Client: The target is a transglutaminase-like enzyme from Eggerthellaceae, and the binder is a nanobody.

Target sequence, numbered straight along the chain: MDIDFAKKKERRVFNNVKLLIRTYGPENARRIRLRVLEFNTARFLADIPETPPPRRHKLTNRKEEYAVDVKHPFRLVFTPDPASPKSADGAYDISEVTGIIILRVEDYHGN

Starting nanobody sequence, numbered the same way: QVQLQESGGGLVQPGGSLRLSCAASGTSISDHLMGWYRQAPGKERELVASISTDDRTNYAESVEGRFTISRDNVKNTLYLQMNSLKPEDTAMYYCRDFYTGSWGQGTQVTVSS

A model of the two together, with the target as the first chain:
Amino acid sequence: MDIDFAKKKERRVFNNVKLLIRTYGPENARRIRLRVLEFNTARFLADIPETPPPRRHKLTNRKEEYAVDVKHPFRLVFTPDPASPKSADGAYDISEVTGIIILRVEDYHGN
Amino acid sequence: QVQLQESGGGLVQPGGSLRLSCAASGTSISDHLMGWYRQAPGKERELVASISTDDRTNYAESVEGRFTISRDNVKNTLYLQMNSLKPEDTAMYYCRDFYTGSWGQGTQVTVSS
């Protein structure tokens, strides 16, 4: 899938292993790199498993935001590319989503 | 407090041009993924154009070649230049900052024959 970033700093950090480790620590950096490899390999968002290790899931209070696991209690939050096809109810059709936007790494309390 | 304020909408004839502005305060948009959306009556809000953190631009097929997204980092302002306007472009236009999740209040564009 195509990967974009909501903020320039995150693009820079995710593209530099030393910065990634310094920003998130070595274990989070390792898991972030695995999630990014899975995103790059998958053709559609639906190809990312809802089971561990990624455990893709929607965020309960944000219909457009999804997360995958990194080091507990942190998660990698992203949204479908806004140009992606939507179903009749206005939700993204994740079987047709070919691009994502990385928003942030947060703990599951939103910190 | 992050605020986005759109301006530059109005009534225009088919084939005309408008330039929309989105003035940002409480955040710097220079490092953010930014976009313009529109919503026609009875339709869902749809993405029109986006500009990435590395200044790559993307457009909806319906506006490609006619609309241009840009930003002025000194003025902290996002722009949409709309040329060759059609009645189908009639909508409320919204600015979005994808990093903050913020929306503007919208500016009305009406293209009437």

Consultant: Every structure and every binding effect discussed here is a computed prediction, and nothing has been measured.

Client: Trial 1 is D31E, in CDR1 of the binder. What does it do?

Consultant: Predicted binding is improved, so Glu31 is carried forward. Asp31 pairs backbone to backbone with target Lys8 and packs against it, and Glu31 does both as well. Elsewhere, binder Ser52 gains a hydrogen bond to target Asp4, while binder Phe98 loses its packing on target Ile101. Both side chains are acidic and suit a lysine; the longer one may simply reach it better, though the contacts at this position don't show a difference.

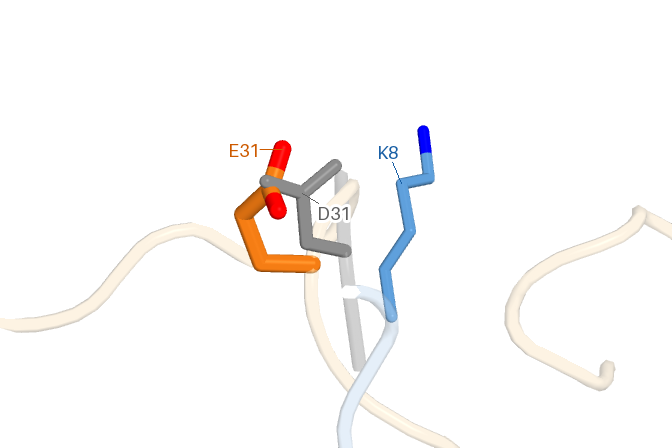
D31E in close-up, with the old side chain in gray, the new one in orange and target Lys8 in blue. Only one of the repeated predictions is pictured each time, with dashes for its possible hydrogen bonds; the discussion ignores those that don't recur across predictions.

Client: Trial 2 joins two mutations, S30D in CDR1 and T53I in CDR2.

Consultant: The pair is predicted to be beneficial and becomes the running best. Ser30 hardly meets the target, whereas the backbone of Asp30 hydrogen-bonds to target Lys8. Thr53 packs on target Lys7 and Lys8 and hydrogen-bonds to Arg11; Ile53 gives up that bond but packs on Phe5, Lys7, Lys8 and Arg11. The hydrogen bond from Ser52 to Asp4 is lost, and binder Arg56 no longer sits close to the like-charged Arg11. A greasy side chain plausibly suits Phe5 and the carbon-rich stems of the basic residues, but the two mutations are not separated.

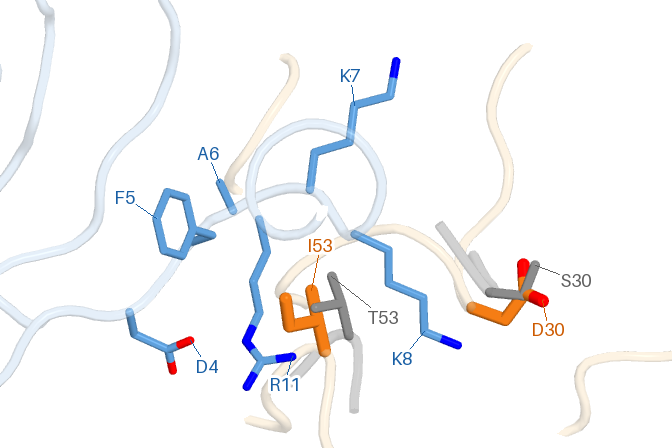
T53I and S30D in close-up, with target residues Asp4, Phe5, Ala6, Lys7, Lys8 and Arg11.

Client: Trial 3 is H32V in CDR1 with I53E in CDR2. The second puts an acid among basic target residues.

Consultant: Predicted binding is greatly reduced, and the running best stays as it is. His32 packs on target Lys7, while Val32 only grazes Ala6 and Lys7. Glu53 does form a salt bridge with Arg11, but of Ile53's packing only that on Lys8 remains. Binder Asp54 loses its own salt bridge with Arg11, and Glu31 its packing on Lys8. One new charge pair probably doesn't repay that much lost packing, though the share of each mutation is unknown.

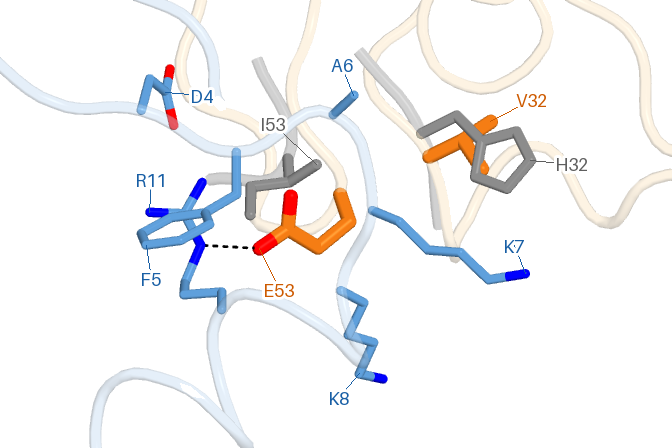
I53E and H32V in close-up, with target residues Asp4, Phe5, Ala6, Lys7, Lys8 and Arg11.

Client: Trial 4 is Y99W, a larger aromatic in CDR3.

Consultant: It ranks far lower than the running best, so Tyr99 stays. Tyr99 packs on target Ala6 and Lys7. Trp99 keeps both and adds Glu10, Leu103 and Arg104, so the contact list alone would suggest the opposite result. The bulkier ring may fit poorly here, but the contacts don't show why.

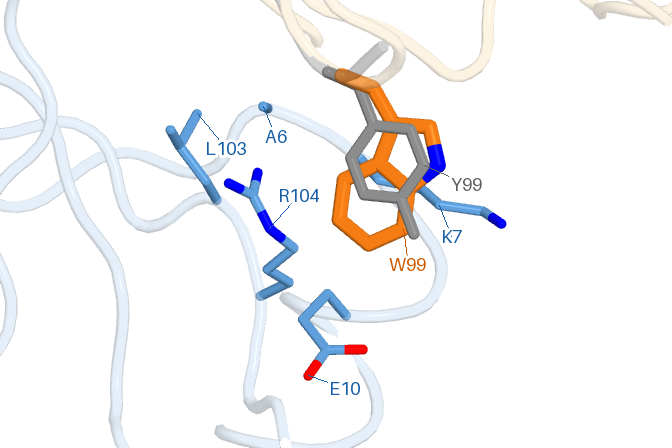
Y99W in close-up, with target residues Ala6, Lys7, Glu10, Leu103 and Arg104.

Client: Trial 5 is R56Y, in CDR2.

Consultant: This mutation is predicted to be deleterious, and Arg56 is kept. Arg56 forms a salt bridge with target Asp4, and Tyr56 makes no steady contact with the target. Losing an opposite-charge partner for Asp4 is the likely reason.

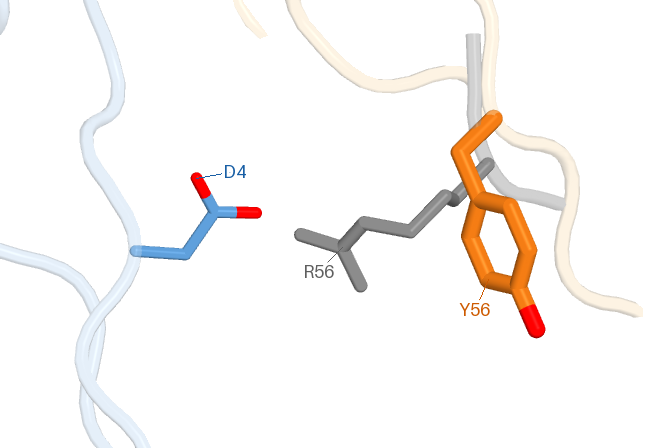
R56Y in close-up, with target residue Asp4.

Client: Trial 6 is L33I, in CDR1, which only changes where the side chain branches.

Consultant: Small as it looks, it greatly reduces predicted binding and is not carried forward. Leu33 packs on target Ala6 and Ile101 and pairs with Ala6 backbone to backbone. Ile33 keeps all of this and adds Phe5, while neighbouring Ile53 loses its own packing on Phe5. The altered shape may disturb that neighbour, but so large a drop isn't really explained by the contacts.

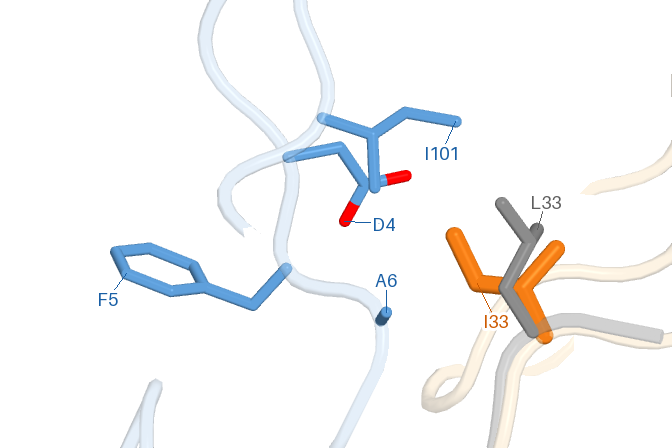
L33I in close-up, with target residues Asp4, Phe5, Ala6 and Ile101.

Client: Trial 7 is F98W, in CDR3.

Consultant: The running best holds, because Trp98 ranks lower. Phe98 packs on target Pro82; Trp98 keeps that and also reaches Thr79. Binder Tyr99 gains packing on Leu103 and a hydrogen bond from its backbone to Arg104. More contact goes with weaker predicted binding, so perhaps the larger ring is a strained fit, which the contacts can't confirm.

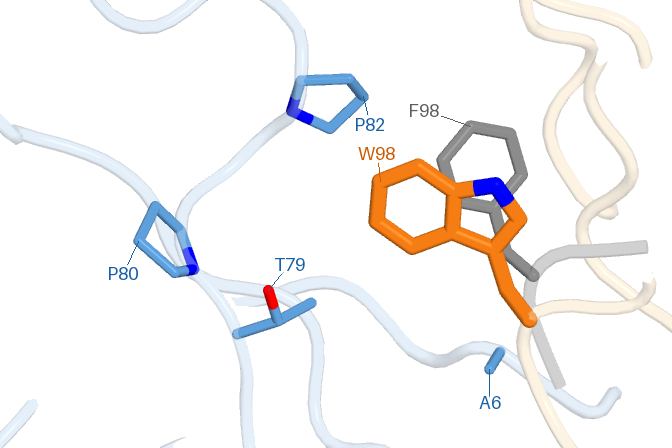
F98W in close-up, with target residues Ala6, Thr79, Pro80 and Pro82.

Client: Trial 8 changes two neighbours in CDR1, E31Y and H32E.

Consultant: Together they are predicted to be strongly deleterious, and neither is kept. In the running best, Glu31 pairs with the backbone of target Lys8 and packs on its side chain, and His32 packs on Lys7. For the double mutant the model can't settle on a binding arrangement, so its new contacts can't be read. Removing the acid that faces Lys8 may contribute, but the pair can't be pulled apart.

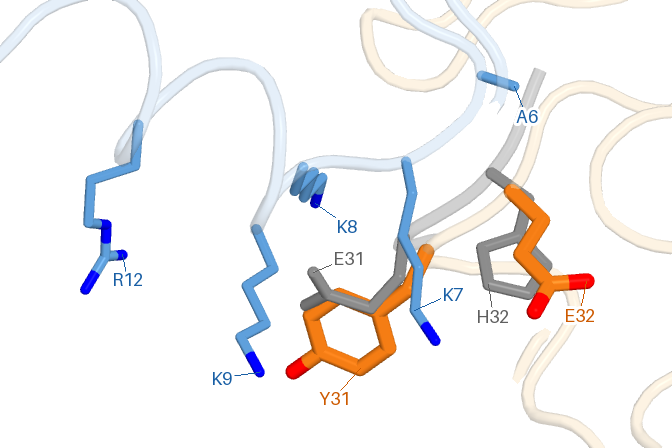
E31Y and H32E in close-up, with target residues Ala6, Lys7, Lys8, Lys9 and Arg12.

Client: Trial 9 has three mutations: D30Q and E31W in CDR1, and Y99D in CDR3.

Consultant: Predicted binding is again far worse, and all three are dropped. They replace Asp30, whose backbone hydrogen-bonds to target Lys8, Glu31, which pairs with and packs on Lys8, and Tyr99, which packs on Ala6 and Lys7. The prediction offers no trustworthy placement for the triple mutant. Two acids near a lysine and one aromatic contact vanish at once, a plausible cause that can't be pinned on any one mutation.

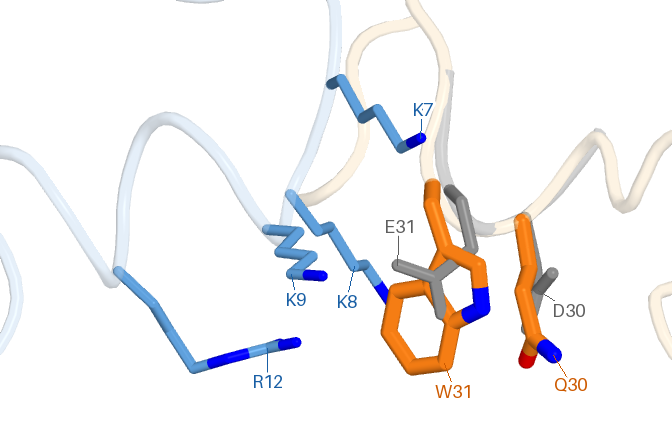
E31W and D30Q, with the variant laid onto the earlier design's pose, and target residues Lys7, Lys8, Lys9 and Arg12.

Client: Trial 10 is I53N with D54E, side by side in CDR2.

Consultant: The pair ranks far below the running best, which is unchanged. Ile53 packs on target Phe5, Lys7, Lys8 and Arg11. Asp54 forms a salt bridge with Arg11, though it also lies near the like-charged Asp4. No reliable arrangement is predicted for the mutant. Since D54E keeps the charge, the loss of a greasy residue at 53 is the likelier culprit, but that remains a guess.

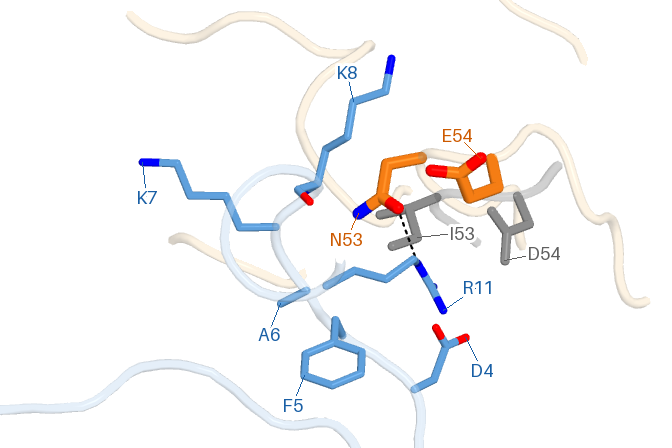
I53N and D54E in close-up, with target residues Asp4, Phe5, Ala6, Lys7, Lys8 and Arg11.

Client: Trial 11 is S28I, near the start of CDR1.

Consultant: Predicted binding is reduced, and Ser28 remains. Neither Ser28 nor Ile28 makes a steady contact with the target, so the interface offers no explanation. An indirect effect through the loop is possible, but nothing here shows one.

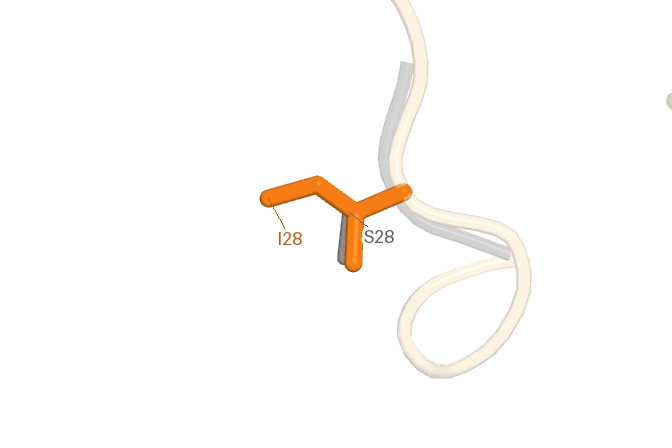
S28I in close-up, where no target residue is close enough to be drawn.

Client: Trial 12 returns to position 33 with an aromatic, L33Y.

Consultant: This one is predicted to be strongly beneficial, and Tyr33 joins the running best. The backbone pairing with target Ala6 and the packing on Ala6 and Ile101 persist, and Tyr33 also packs on Asp4. Around it, Ile53 gains packing on Ala6, Asp54 a salt bridge with Lys8, and Phe98 packing on Thr79. A broad aromatic ring probably covers this patch better than leucine does.

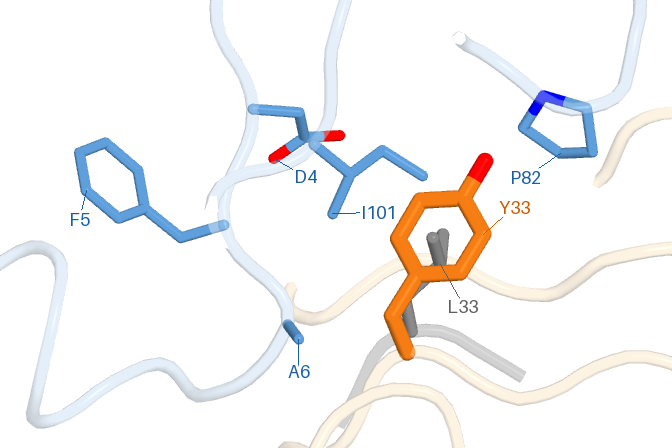
L33Y in close-up, with target residues Asp4, Phe5, Ala6, Pro82 and Ile101.

Client: Trial 13 is D54Q in CDR2, which removes a negative charge.

Consultant: Predicted binding is about unchanged, so the running best keeps Asp54. Asp54 has salt bridges with target Lys8 and Arg11; Gln54 only packs on Arg11. The backbone of Asp30 regains a hydrogen bond to Lys8, but Ile53 loses Ala6, Phe98 loses Thr79, and binder Arg96 loses a salt bridge with Glu64. The charge at 54 seems to matter less than its salt bridges suggest.

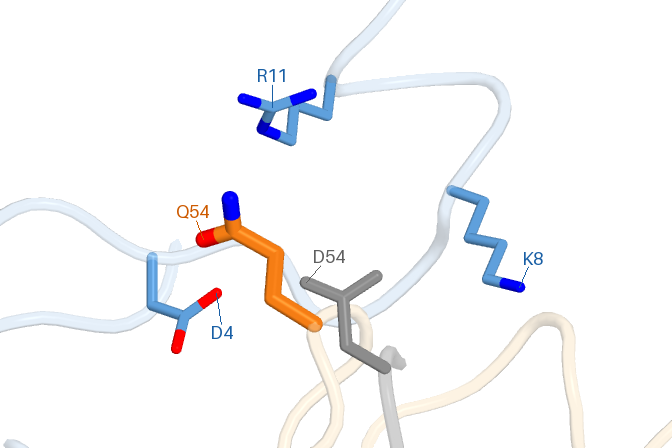
D54Q in close-up, with target residues Asp4, Lys8 and Arg11.

Client: Trial 14 is Y33F, which takes only the hydroxyl off Tyr33.

Consultant: It is predicted to be roughly neutral, and Tyr33 stays. Phe33 keeps the backbone pairing with target Ala6 and the packing on Asp4, Ala6 and Ile101, and adds Pro82. Ile53 loses its packing on Ala6, while Phe98 loses Leu103 and a hydrogen bond from its backbone to Arg104. The ring, rather than the hydroxyl, seems to do most of the work.

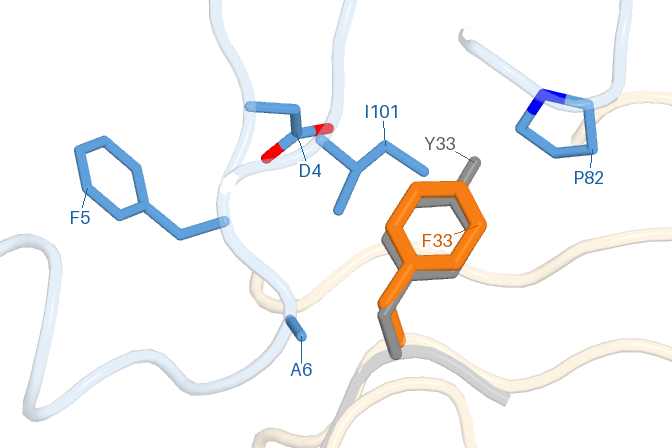
Y33F in close-up, with target residues Asp4, Phe5, Ala6, Pro82 and Ile101.

Client: Trial 15 is R56Y once more, now with Tyr33 in place.

Consultant: This time there is hardly any predicted change, and the running best still has Arg56. As before, the salt bridge with target Asp4 goes and Tyr56 finds no steady contact. Tyr33 now packs on Asp4, which may make Arg56 less critical, though that is only an inference.

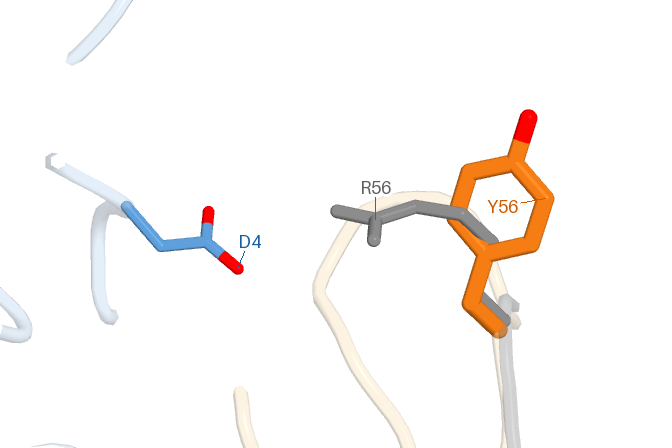
R56Y in close-up, with target residue Asp4.

Client: Trial 16 combines S52N and N58T in CDR2 with R96K in CDR3.

Consultant: The trio ranks higher, and all three mutations are carried forward. Ser52 hardly meets target Asp4, whereas Asn52 packs on it and hydrogen-bonds to it. Asn58 just grazes Ala83, and Thr58 has no steady contact. Lys96 loses the salt bridge that Arg96 makes with Glu64. Elsewhere, Tyr33 gains Pro82 and Leu47 gains Ala83, while Ile53 loses Ala6 and Phe98 loses Leu103 and its backbone hydrogen bond to Arg104. Polar Asn52 beside acidic Asp4 is the most visible gain, but the credit can't be divided.

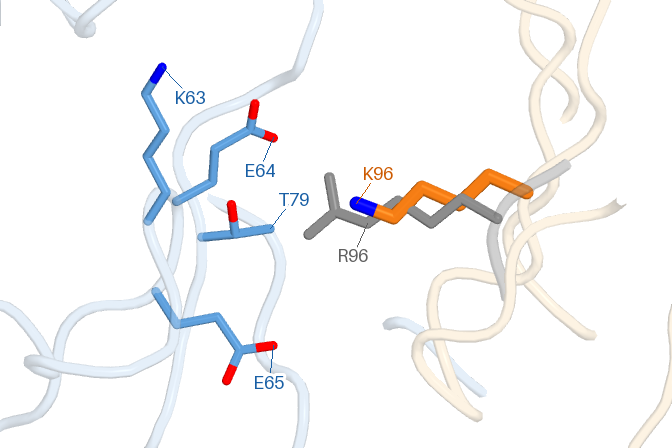
R96K in close-up, with target residues Lys63, Glu64, Glu65 and Thr79.

Client: Trial 17 places two tryptophans, I53W in CDR2 and F98W in CDR3.

Consultant: Predicted binding falls a long way, and neither is kept. Ile53 packs on target Phe5, Lys7, Lys8 and Arg11; Trp53 loses Phe5 but gains a hydrogen bond to Asp4. Phe98 packs on Pro82 and Ile101, while Trp98 trades Ile101 for Leu103. Glu31 gains a salt bridge with Lys8, and Asp54 loses its one with Arg11. Two bulky rings may crowd the site, though their effects aren't separated.

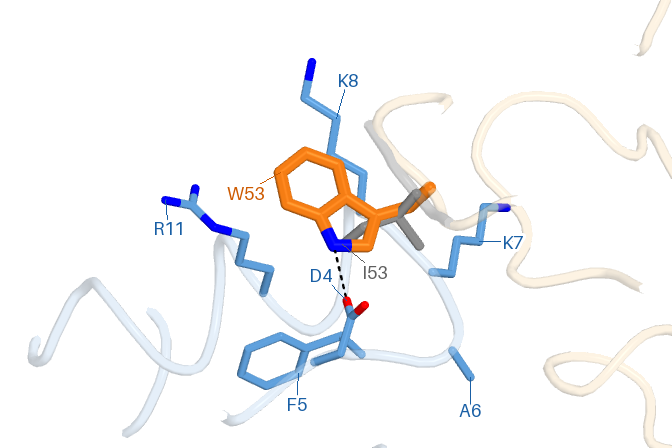
I53W in close-up, with target residues Asp4, Phe5, Ala6, Lys7, Lys8 and Arg11.

Client: Trial 18 is Y33W in CDR1 with F98L and Y99K in CDR3.

Consultant: The combination is predicted to be highly deleterious, and the running best stands. Trp33 keeps the backbone pairing with target Ala6 and the packing on Ala6, Pro82 and Ile101, but loses Asp4. Leu98 swaps Pro82 for Thr79 and Leu103 and keeps Ile101. Lys99 still packs on Ala6 and Lys7, and adds a salt bridge with Glu10 and a side-chain hydrogen bond to the backbone of Leu103. A positive charge beside Lys7 may hurt, but three changes at once leave the cause open.

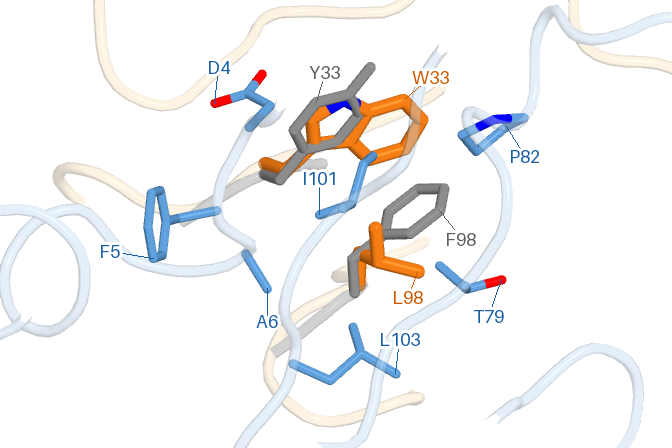
Y33W and F98L in close-up, with target residues Asp4, Phe5, Ala6, Thr79, Pro82, Ile101 and Leu103.

Client: Which design is the overall best, then?

Consultant: The one from trial 16, predicted to bind far better than the start. It carries S30D, D31E, L33Y, S52N, T53I, N58T and R96K.

Final nanobody sequence: QVQLQESGGGLVQPGGSLRLSCAASGTSIDEHYMGWYRQAPGKERELVASINIDDRTTYAESVEGRFTISRDNVKNTLYLQMNSLKPEDTAMYYCKDFYTGSWGQGTQVTVSS

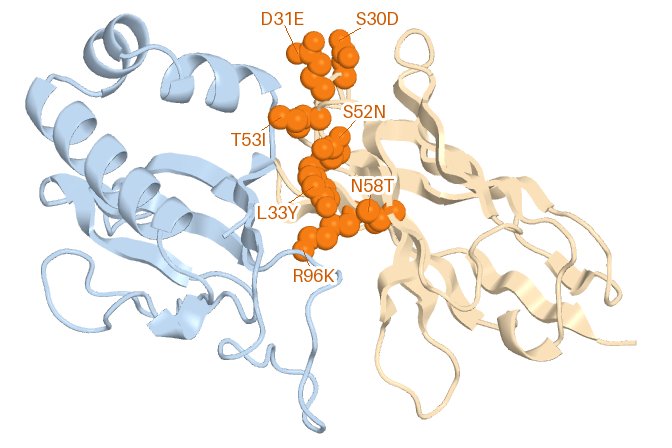
The whole final complex, with the target in pale blue, the binder in pale orange and the side chains that differ from the start as orange spheres.

Client: What does this target want from a binder?

Consultant: The predictions favor an aromatic residue at binder position 33, against target Asp4, Ala6, Pro82 and Ile101. Tyr and Phe do about equally well, Leu is weaker and Ile worse still; Trp is seen only in a losing combination. At 53 they favor greasy, medium-sized Ile over target Phe5, Lys7, Lys8 and Arg11. Glu, Asn and Trp there all belong to losing sets, and Ile itself arrives alongside S30D, so that lesson is likely rather than isolated.

In CDR3, Phe98 and Tyr99 are best left alone. Trp in either place lowers predicted binding by itself, even with added contacts, so extra size is something to avoid. Facing basic Lys8, an acid at 31 is favored, with Glu ahead of Asp. His32 packs on Lys7, but it is only ever changed in company, so its own worth is unclear.

Near acidic Asp4, Asn52 looks helpful, though it comes with two other mutations. Arg56 matters when Leu is at 33 and much less once Tyr is there. Position 54 tolerates losing its charge, at least as Gln. Ser28 is better not made greasy, for reasons the contacts don't reveal. Above all, a longer contact list is no guarantee of better predicted binding here; fit seems to count as well.